The site on Prp, a ribosomal processing cysteine protease from Bacillota, posed a problem of mixed chemistry. Its largely helical surface set greasy side chains among polar and charged ones, so a binder had to cover the former without stranding the latter away from water. All structures and binding outcomes here came from prediction, with no experiment behind them.

Target sequence: MIDITVMDGDKGYKSLKCAGHADYDEYGKDVVCSAVSMLVINTVNGIEKLTDTVLKVTNSNSKDGMLEVVFPNETGKDATLLIDSMILGIKNVIKQYGDGFVSLKIV

The starting minibinder, with three helices, was the first baseline: SKIEFEGPGFLFEEQQNLYKAVKERVKDDPEKMKELEEVNKQLNEIIDRIKENSDGDKYEVSAKDYIKLNELALEMIAIPQ

Each round mutated the baseline, the best design so far. Residues belong to the binder unless marked as the target's.

## Round 1

The mutations were E to G at position 14, Y to W at 59 and P to F at 80. E14 lay against target S37, loop residue Y59 hydrogen-bonded to target N45, and P80 grazed target Y97. As a result, much predicted affinity was lost. No reliable complex emerged. Glycine may have loosened the first helix, though either new ring could also have interfered.

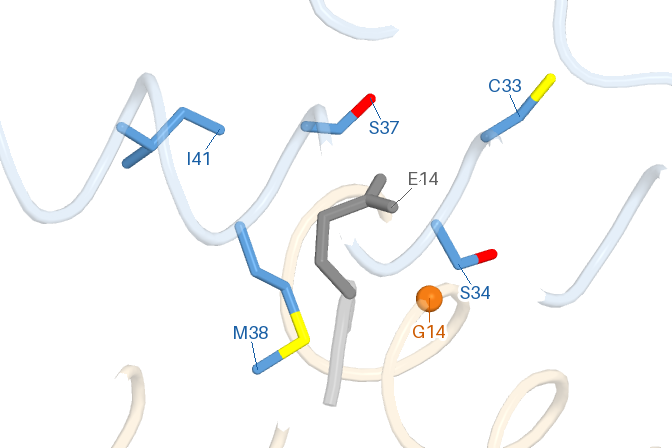
E to G at position 14 near target S34, S37 and M38, with the old side chain gray, the new orange and target residues blue. Throughout, dashed lines are the polar contacts of just the one model drawn; the text counts only contacts that most of the models share.

## Round 2

The first helix received E to H at position 4, F to W at 10 and E to A at 13. E4 had no lasting partner, F10 rested on target I41 and S62, and E13 brushed target Y27. The variant was predicted to be a far better binder and became the baseline. W10 kept both contacts and added target L67, H4 skimmed target S60, and A13 sat free. The larger indole plausibly covered more hydrophobic surface, but its share of the gain was not isolated.

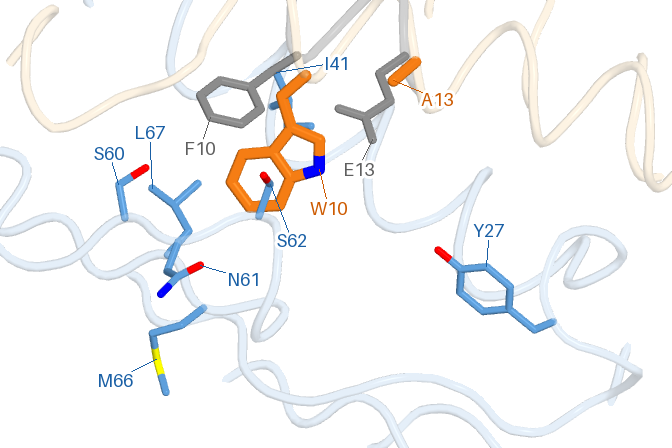
F to W at position 10 and E to A at 13, with target Y27, I41, S62 and L67.

## Round 3

This round combined W to Y at position 10, R to F at 25 and I to L at 77. W10 covered target I41, S62 and L67, R25 just reached target V31, and I77 nestled among target V31, V93 and Q96. In predicted binding, the baseline held a large advantage. The variant could not be placed with confidence, perhaps because two hydrophobic contacts were reshaped at once.

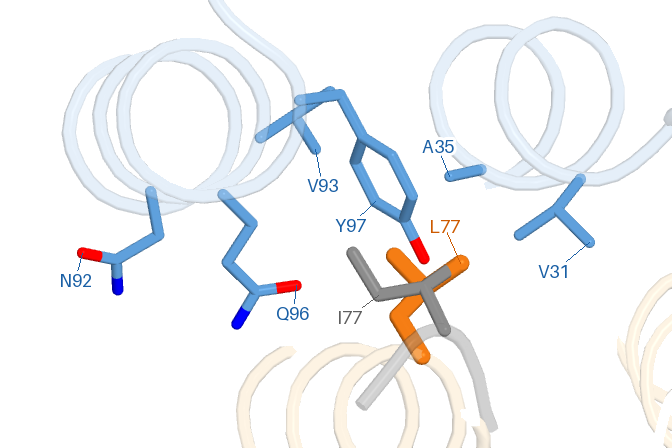
I to L at position 77, among target V31, V93, Q96 and Y97.

## Round 4

The mutations were F to R at position 5, N to H at 17 and Y to D at 59. F5 covered target I41, V44, N45, V57 and L67, N17 grazed target S34, and Y59 engaged target N42, N45 and K49. Given these changes, binding was expected to be essentially unaltered, and the baseline stayed. R5 and D59 made no steady contacts, but H17 met target Y27 and G28, and I3 settled onto target V44 and V57. These gains may have offset the two lost rings.

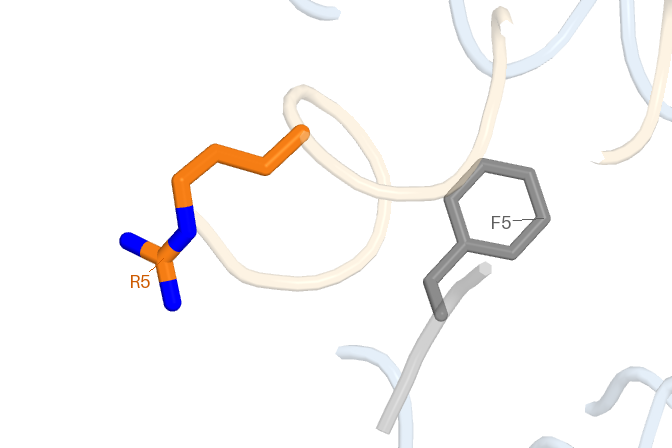
F to R at position 5, with the old binder laid onto the new pose and no target residue near enough to draw.

## Round 5

Next came L to M at position 18, E to D at 60 and N to E at 70. L18 sat on target V31, S34 and M38, E60 brushed target K49, and N70 touched target L39 while hydrogen-bonding to target N42. The prediction was for far less potent binding, with no dependable pose. A charge beside target L39 or a floppier side chain at 18 could have been responsible.

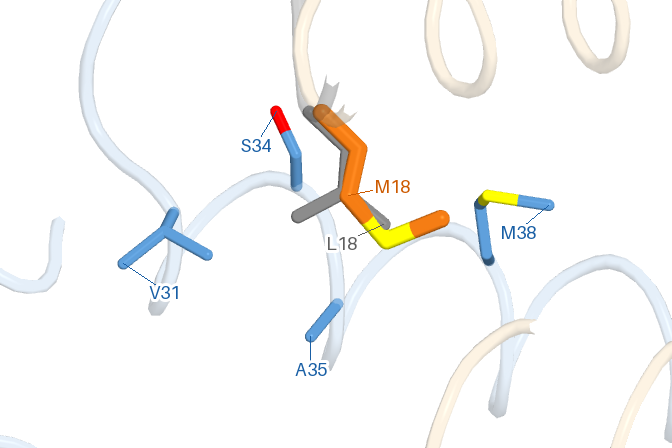
L to M at position 18, facing target V31, S34, A35 and M38.

## Round 6

E to L at position 24 was paired with L to T at 43. E24 had no regular target contact, and L43, in the second helix, only skimmed target M38. Computed affinity fell sharply, and the binding mode was unresolved. Such marginal contacts did not explain the loss, though threonine may have weakened the binder's own fold.

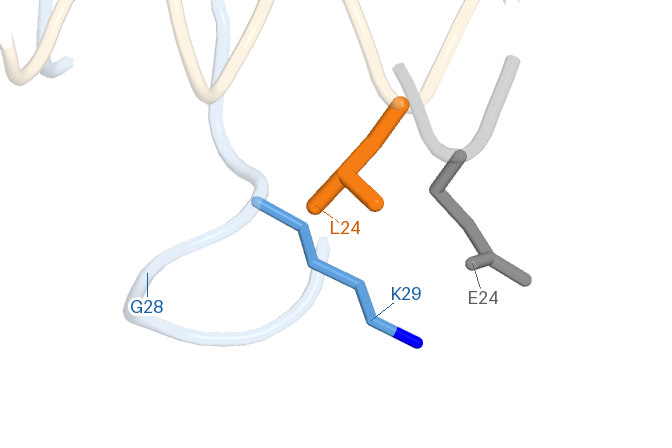
E to L at position 24, near target G28 and K29.

## Round 7

The mutations were F to Y at position 5 and L to Q at 11. F5 occupied the patch around target V44 and L67, and L11 leaned on target M38 and I41. The modelled variant was a much poorer binder, without a trustworthy pose. Both mutations put polar groups against greasy surface. Since position 5 had accepted arginine in round 4, the loss of L11 was the likelier cause.

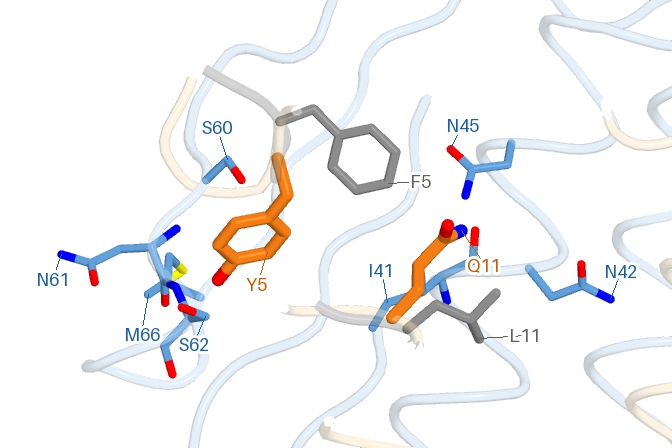
F to Y at position 5 and L to Q at 11, laid onto the earlier design's pose near target I41, N42 and N45.

## Round 8

S to V at position 1 accompanied L to W at 18. S1 grazed target V57, while L18 fitted against target V31, S34 and M38. The predicted comparison went heavily to the baseline, and no convincing complex formed. Tryptophan may have been too bulky where the two helices met.

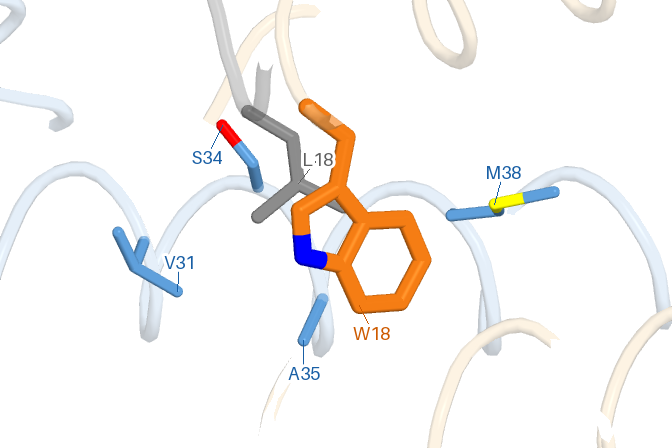
L to W at position 18, beside target V31, S34, A35 and M38.

## Round 9

This round tried P to S at position 8, E to N at 14 and Y to T at 66. P8 brushed target N45, and E14 hydrogen-bonded to target S34. Y66 spanned target N42, T43, G46, L50 and L82, with hydrogen bonds to the first two. Greatly diminished binding was expected, and the placement was uncertain. Asparagine may have been too short at 14, or branched threonine awkward in the third helix.

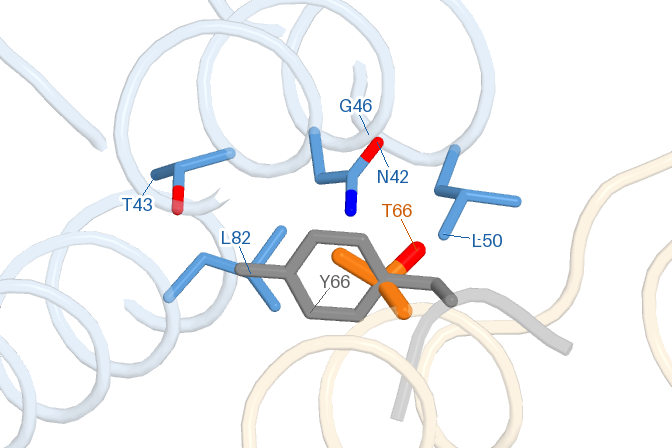
Y to T at position 66, with target N42, T43, G46, L50 and L82.

## Round 10

The mutations were R to I at position 25 and A to K at 63. The old residues made only glancing contact, R25 with target V31 and A63 with target L50. The pair was predicted to make binding far less potent and gave no credible pose. The contacts offered little explanation, although lysine needs much more room than alanine.

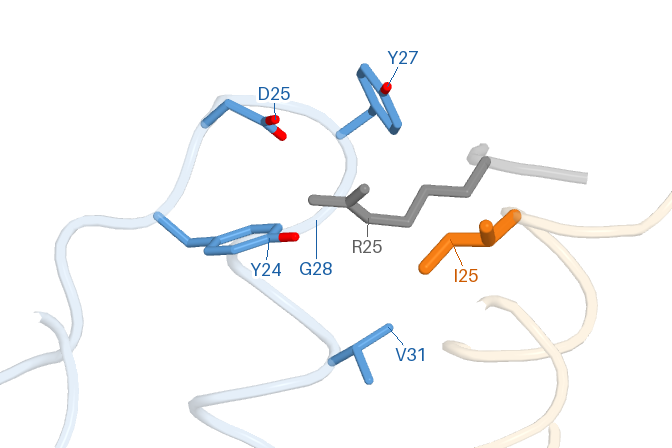
R to I at position 25, near target Y24, D25, Y27 and V31.

## Round 11

I to F at position 3 was combined with Y to D at 59. I3 had no persistent contact, while Y59 hydrogen-bonded to target N42 and lay on target N45 and K49. Predicted affinity was gained, and both mutations were carried forward. F3 only brushed target V57 and S60, and D59 had no steady partner. Elsewhere, L11 reached target N42 and N53 gained a backbone hydrogen bond with target K49, so the benefit may have come from a resettling of the interface.

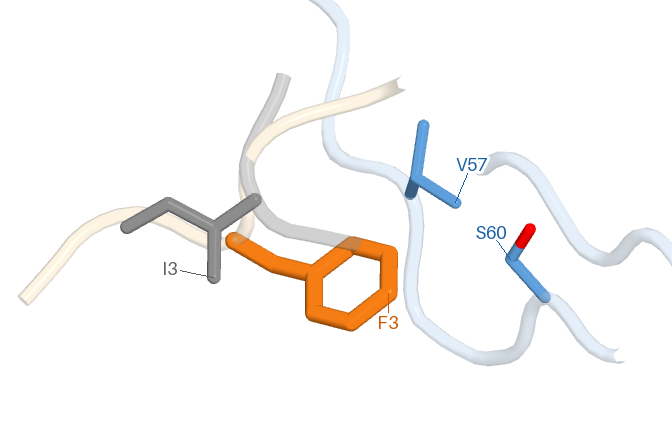
I to F at position 3 near target V57 and S60, with the old binder laid onto the new pose.

## Round 12

The mutations were F to M at position 3, L to I at 18 and V to Y at 22. F3 skimmed target V57 and S60, L18 covered target V31, S34 and M38, and V22 also touched target V31. The variant was predicted to be a far poorer binder and could not be reliably positioned. Branching at 18 or bulk at 22 may have spoiled the fit around target V31.

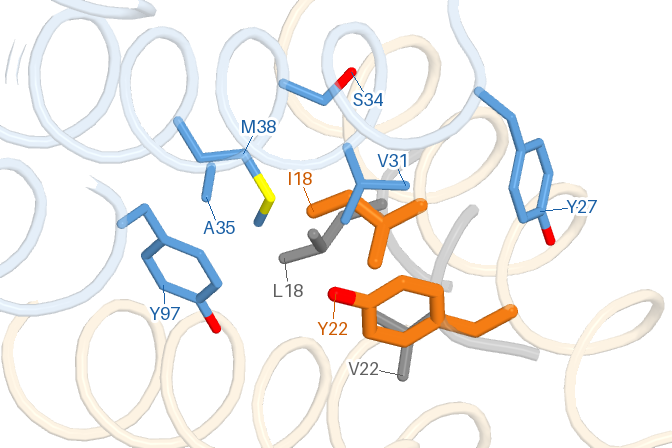
L to I at position 18 and V to Y at 22, around target V31, S34 and M38.

## Round 13

This round brought F to R at position 5, E to K at 24 and Y to N at 66. F5 lay on target V44, V57 and L67, and E24 was unpartnered. Y66 touched target N45, G46 and L50 and shared a backbone hydrogen bond with target N42. In computed binding, the advantage went to the variant, which became the baseline.

K24 formed a salt bridge with target D30, and N66 added hydrogen bonds to target N42 while still touching target L50. R5 left the interface, but F3 moved onto target V44 and L67. The new polar pairings and the exchange of rings could each have helped.

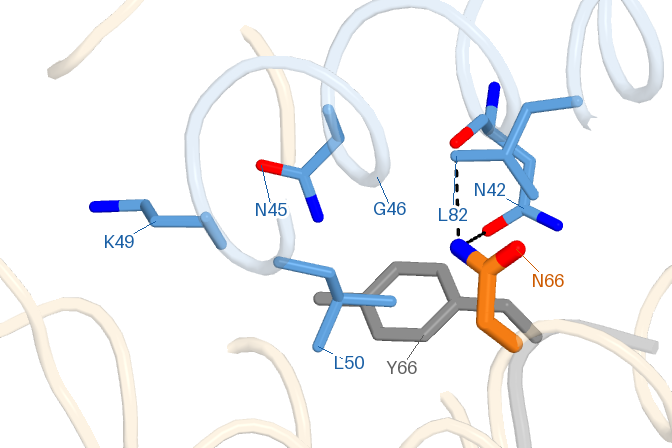
Y to N at position 66, beside target N42, G46 and L50.

## Round 14

K to S at position 2 was paired with L to I at 69. K2 grazed target S60, and L69 rested on target N42. Binding was expected to be about the same, and neither mutation was kept. I69 preserved the contact, suggesting that either isomer fitted. S2 brushed target E48, while H4 lost its hydrogen bond to that residue.

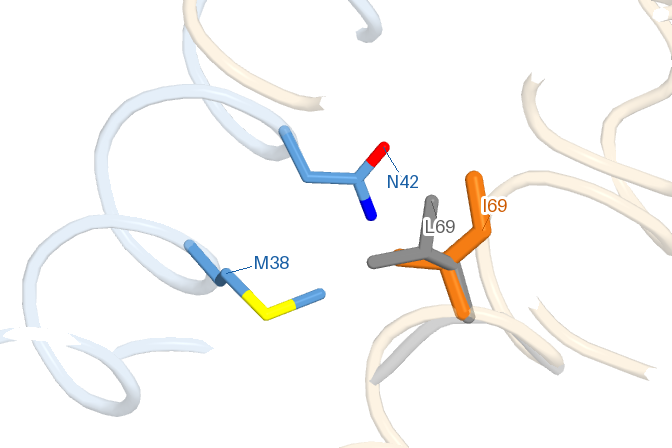
L to I at position 69, next to target M38 and N42.

## Round 15

The mutations were L to P at position 11, G to A at 56 and N to H at 66. L11 covered target M38 and I41, G56 skimmed target K49, and N66 hydrogen-bonded to target N42. The modelled binder was far less potent. H66 still bonded to target N42, but P11 and A56 lost contact, and the pose shifted, taking F3 off target I41, V44 and V57. Proline, which removed a hydrophobic contact and cannot donate a backbone hydrogen bond, was the main suspect.

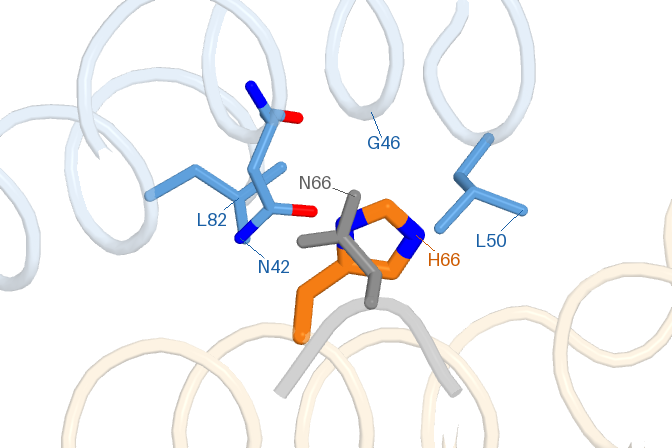
N to H at position 66, with target N42, G46, L50 and L82.

## Round 16

Next were F to L at position 3, I to F at 77 and A to M at 78. F3 spanned target I41, V44, N45, V57 and L67, I77 met target V31, V93, Q96 and Y97, and A78 brushed target Q96. Predicted affinity was lost, so the baseline stood. F77 added target V32 and A35, and M78 lay on target Q96. However, L3 no longer reached target I41 or N45, and V22 and L74 each lost a contact. Extra bulk at one end apparently did not repay thinner coverage at the other.

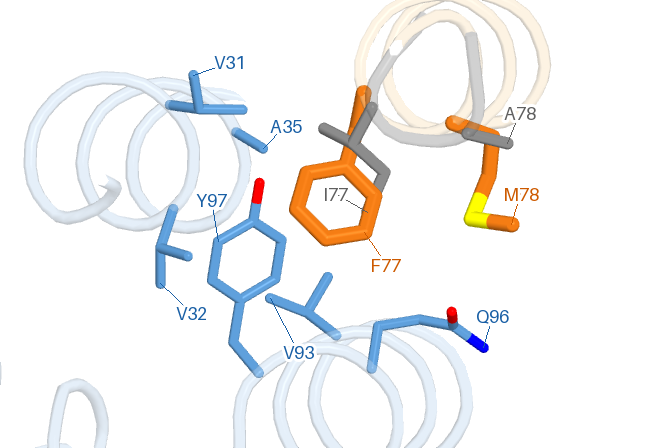
I to F at position 77 and A to M at 78, near target V31, A35, V93 and Q96.

## Round 17

The mutations were K to R at position 24 and N to V at 70. K24 paired with target D30, and N70 touched target L39 and hydrogen-bonded to target N42. The variant was predicted to be a much poorer binder, with no well-defined pose. Arginine kept the charge whereas valine could not supply the side-chain hydrogen bond, which pointed toward position 70.

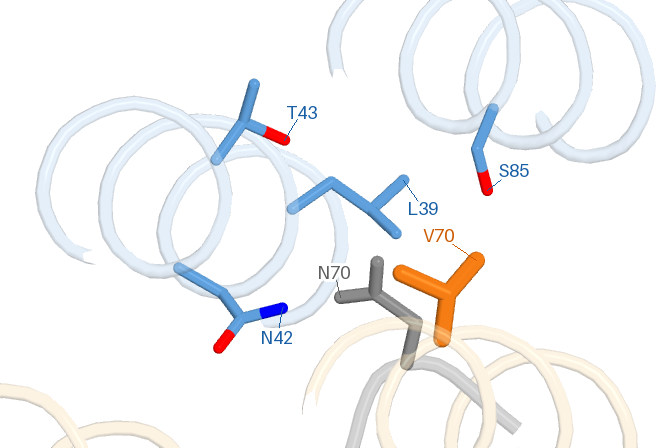
N to V at position 70, near target L39, N42 and T43.

## The final design

The round 13 design was the best overall, with a confidently modelled interface and far better predicted binding than the start. It carried F3, H4, R5, W10, A13, K24, D59 and N66.

Final sequence: SKFHREGPGWLFAEQQNLYKAVKKRVKDDPEKMKELEEVNKQLNEIIDRIKENSDGDKDEVSAKDNIKLNELALEMIAIPQ

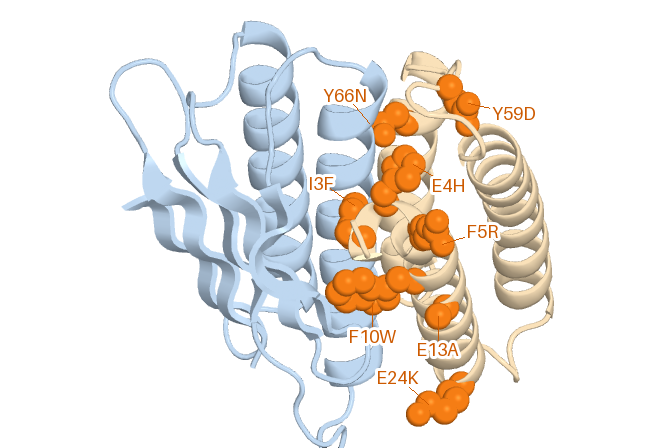
The final complex, with the target pale blue, the binder pale orange and side chains that differ from the start as orange spheres.

The predictions favored three hydrophobic anchors: aromatic F3 and W10 over target I41 and L67, leucines at 11 and 18 along target M38, and I77 against target V31 and V93. Between them, target N42 was well served by the neutral amides of N66 and N70. At the rim, a positive charge at 24 complemented target D30, and H4 hydrogen-bonded to target E48. Rings at 5 and 59 were dispensable with F3 present, and position 69 accepted either leucine or isoleucine.

Because mutations always came in groups, the cautions were inferences. The predictions disfavored variants with a polar residue or proline at 11, a shorter residue at 14, a replacement for L18 or N70, a hydrophobic residue at 25, or a departure from F3, W10 or I77.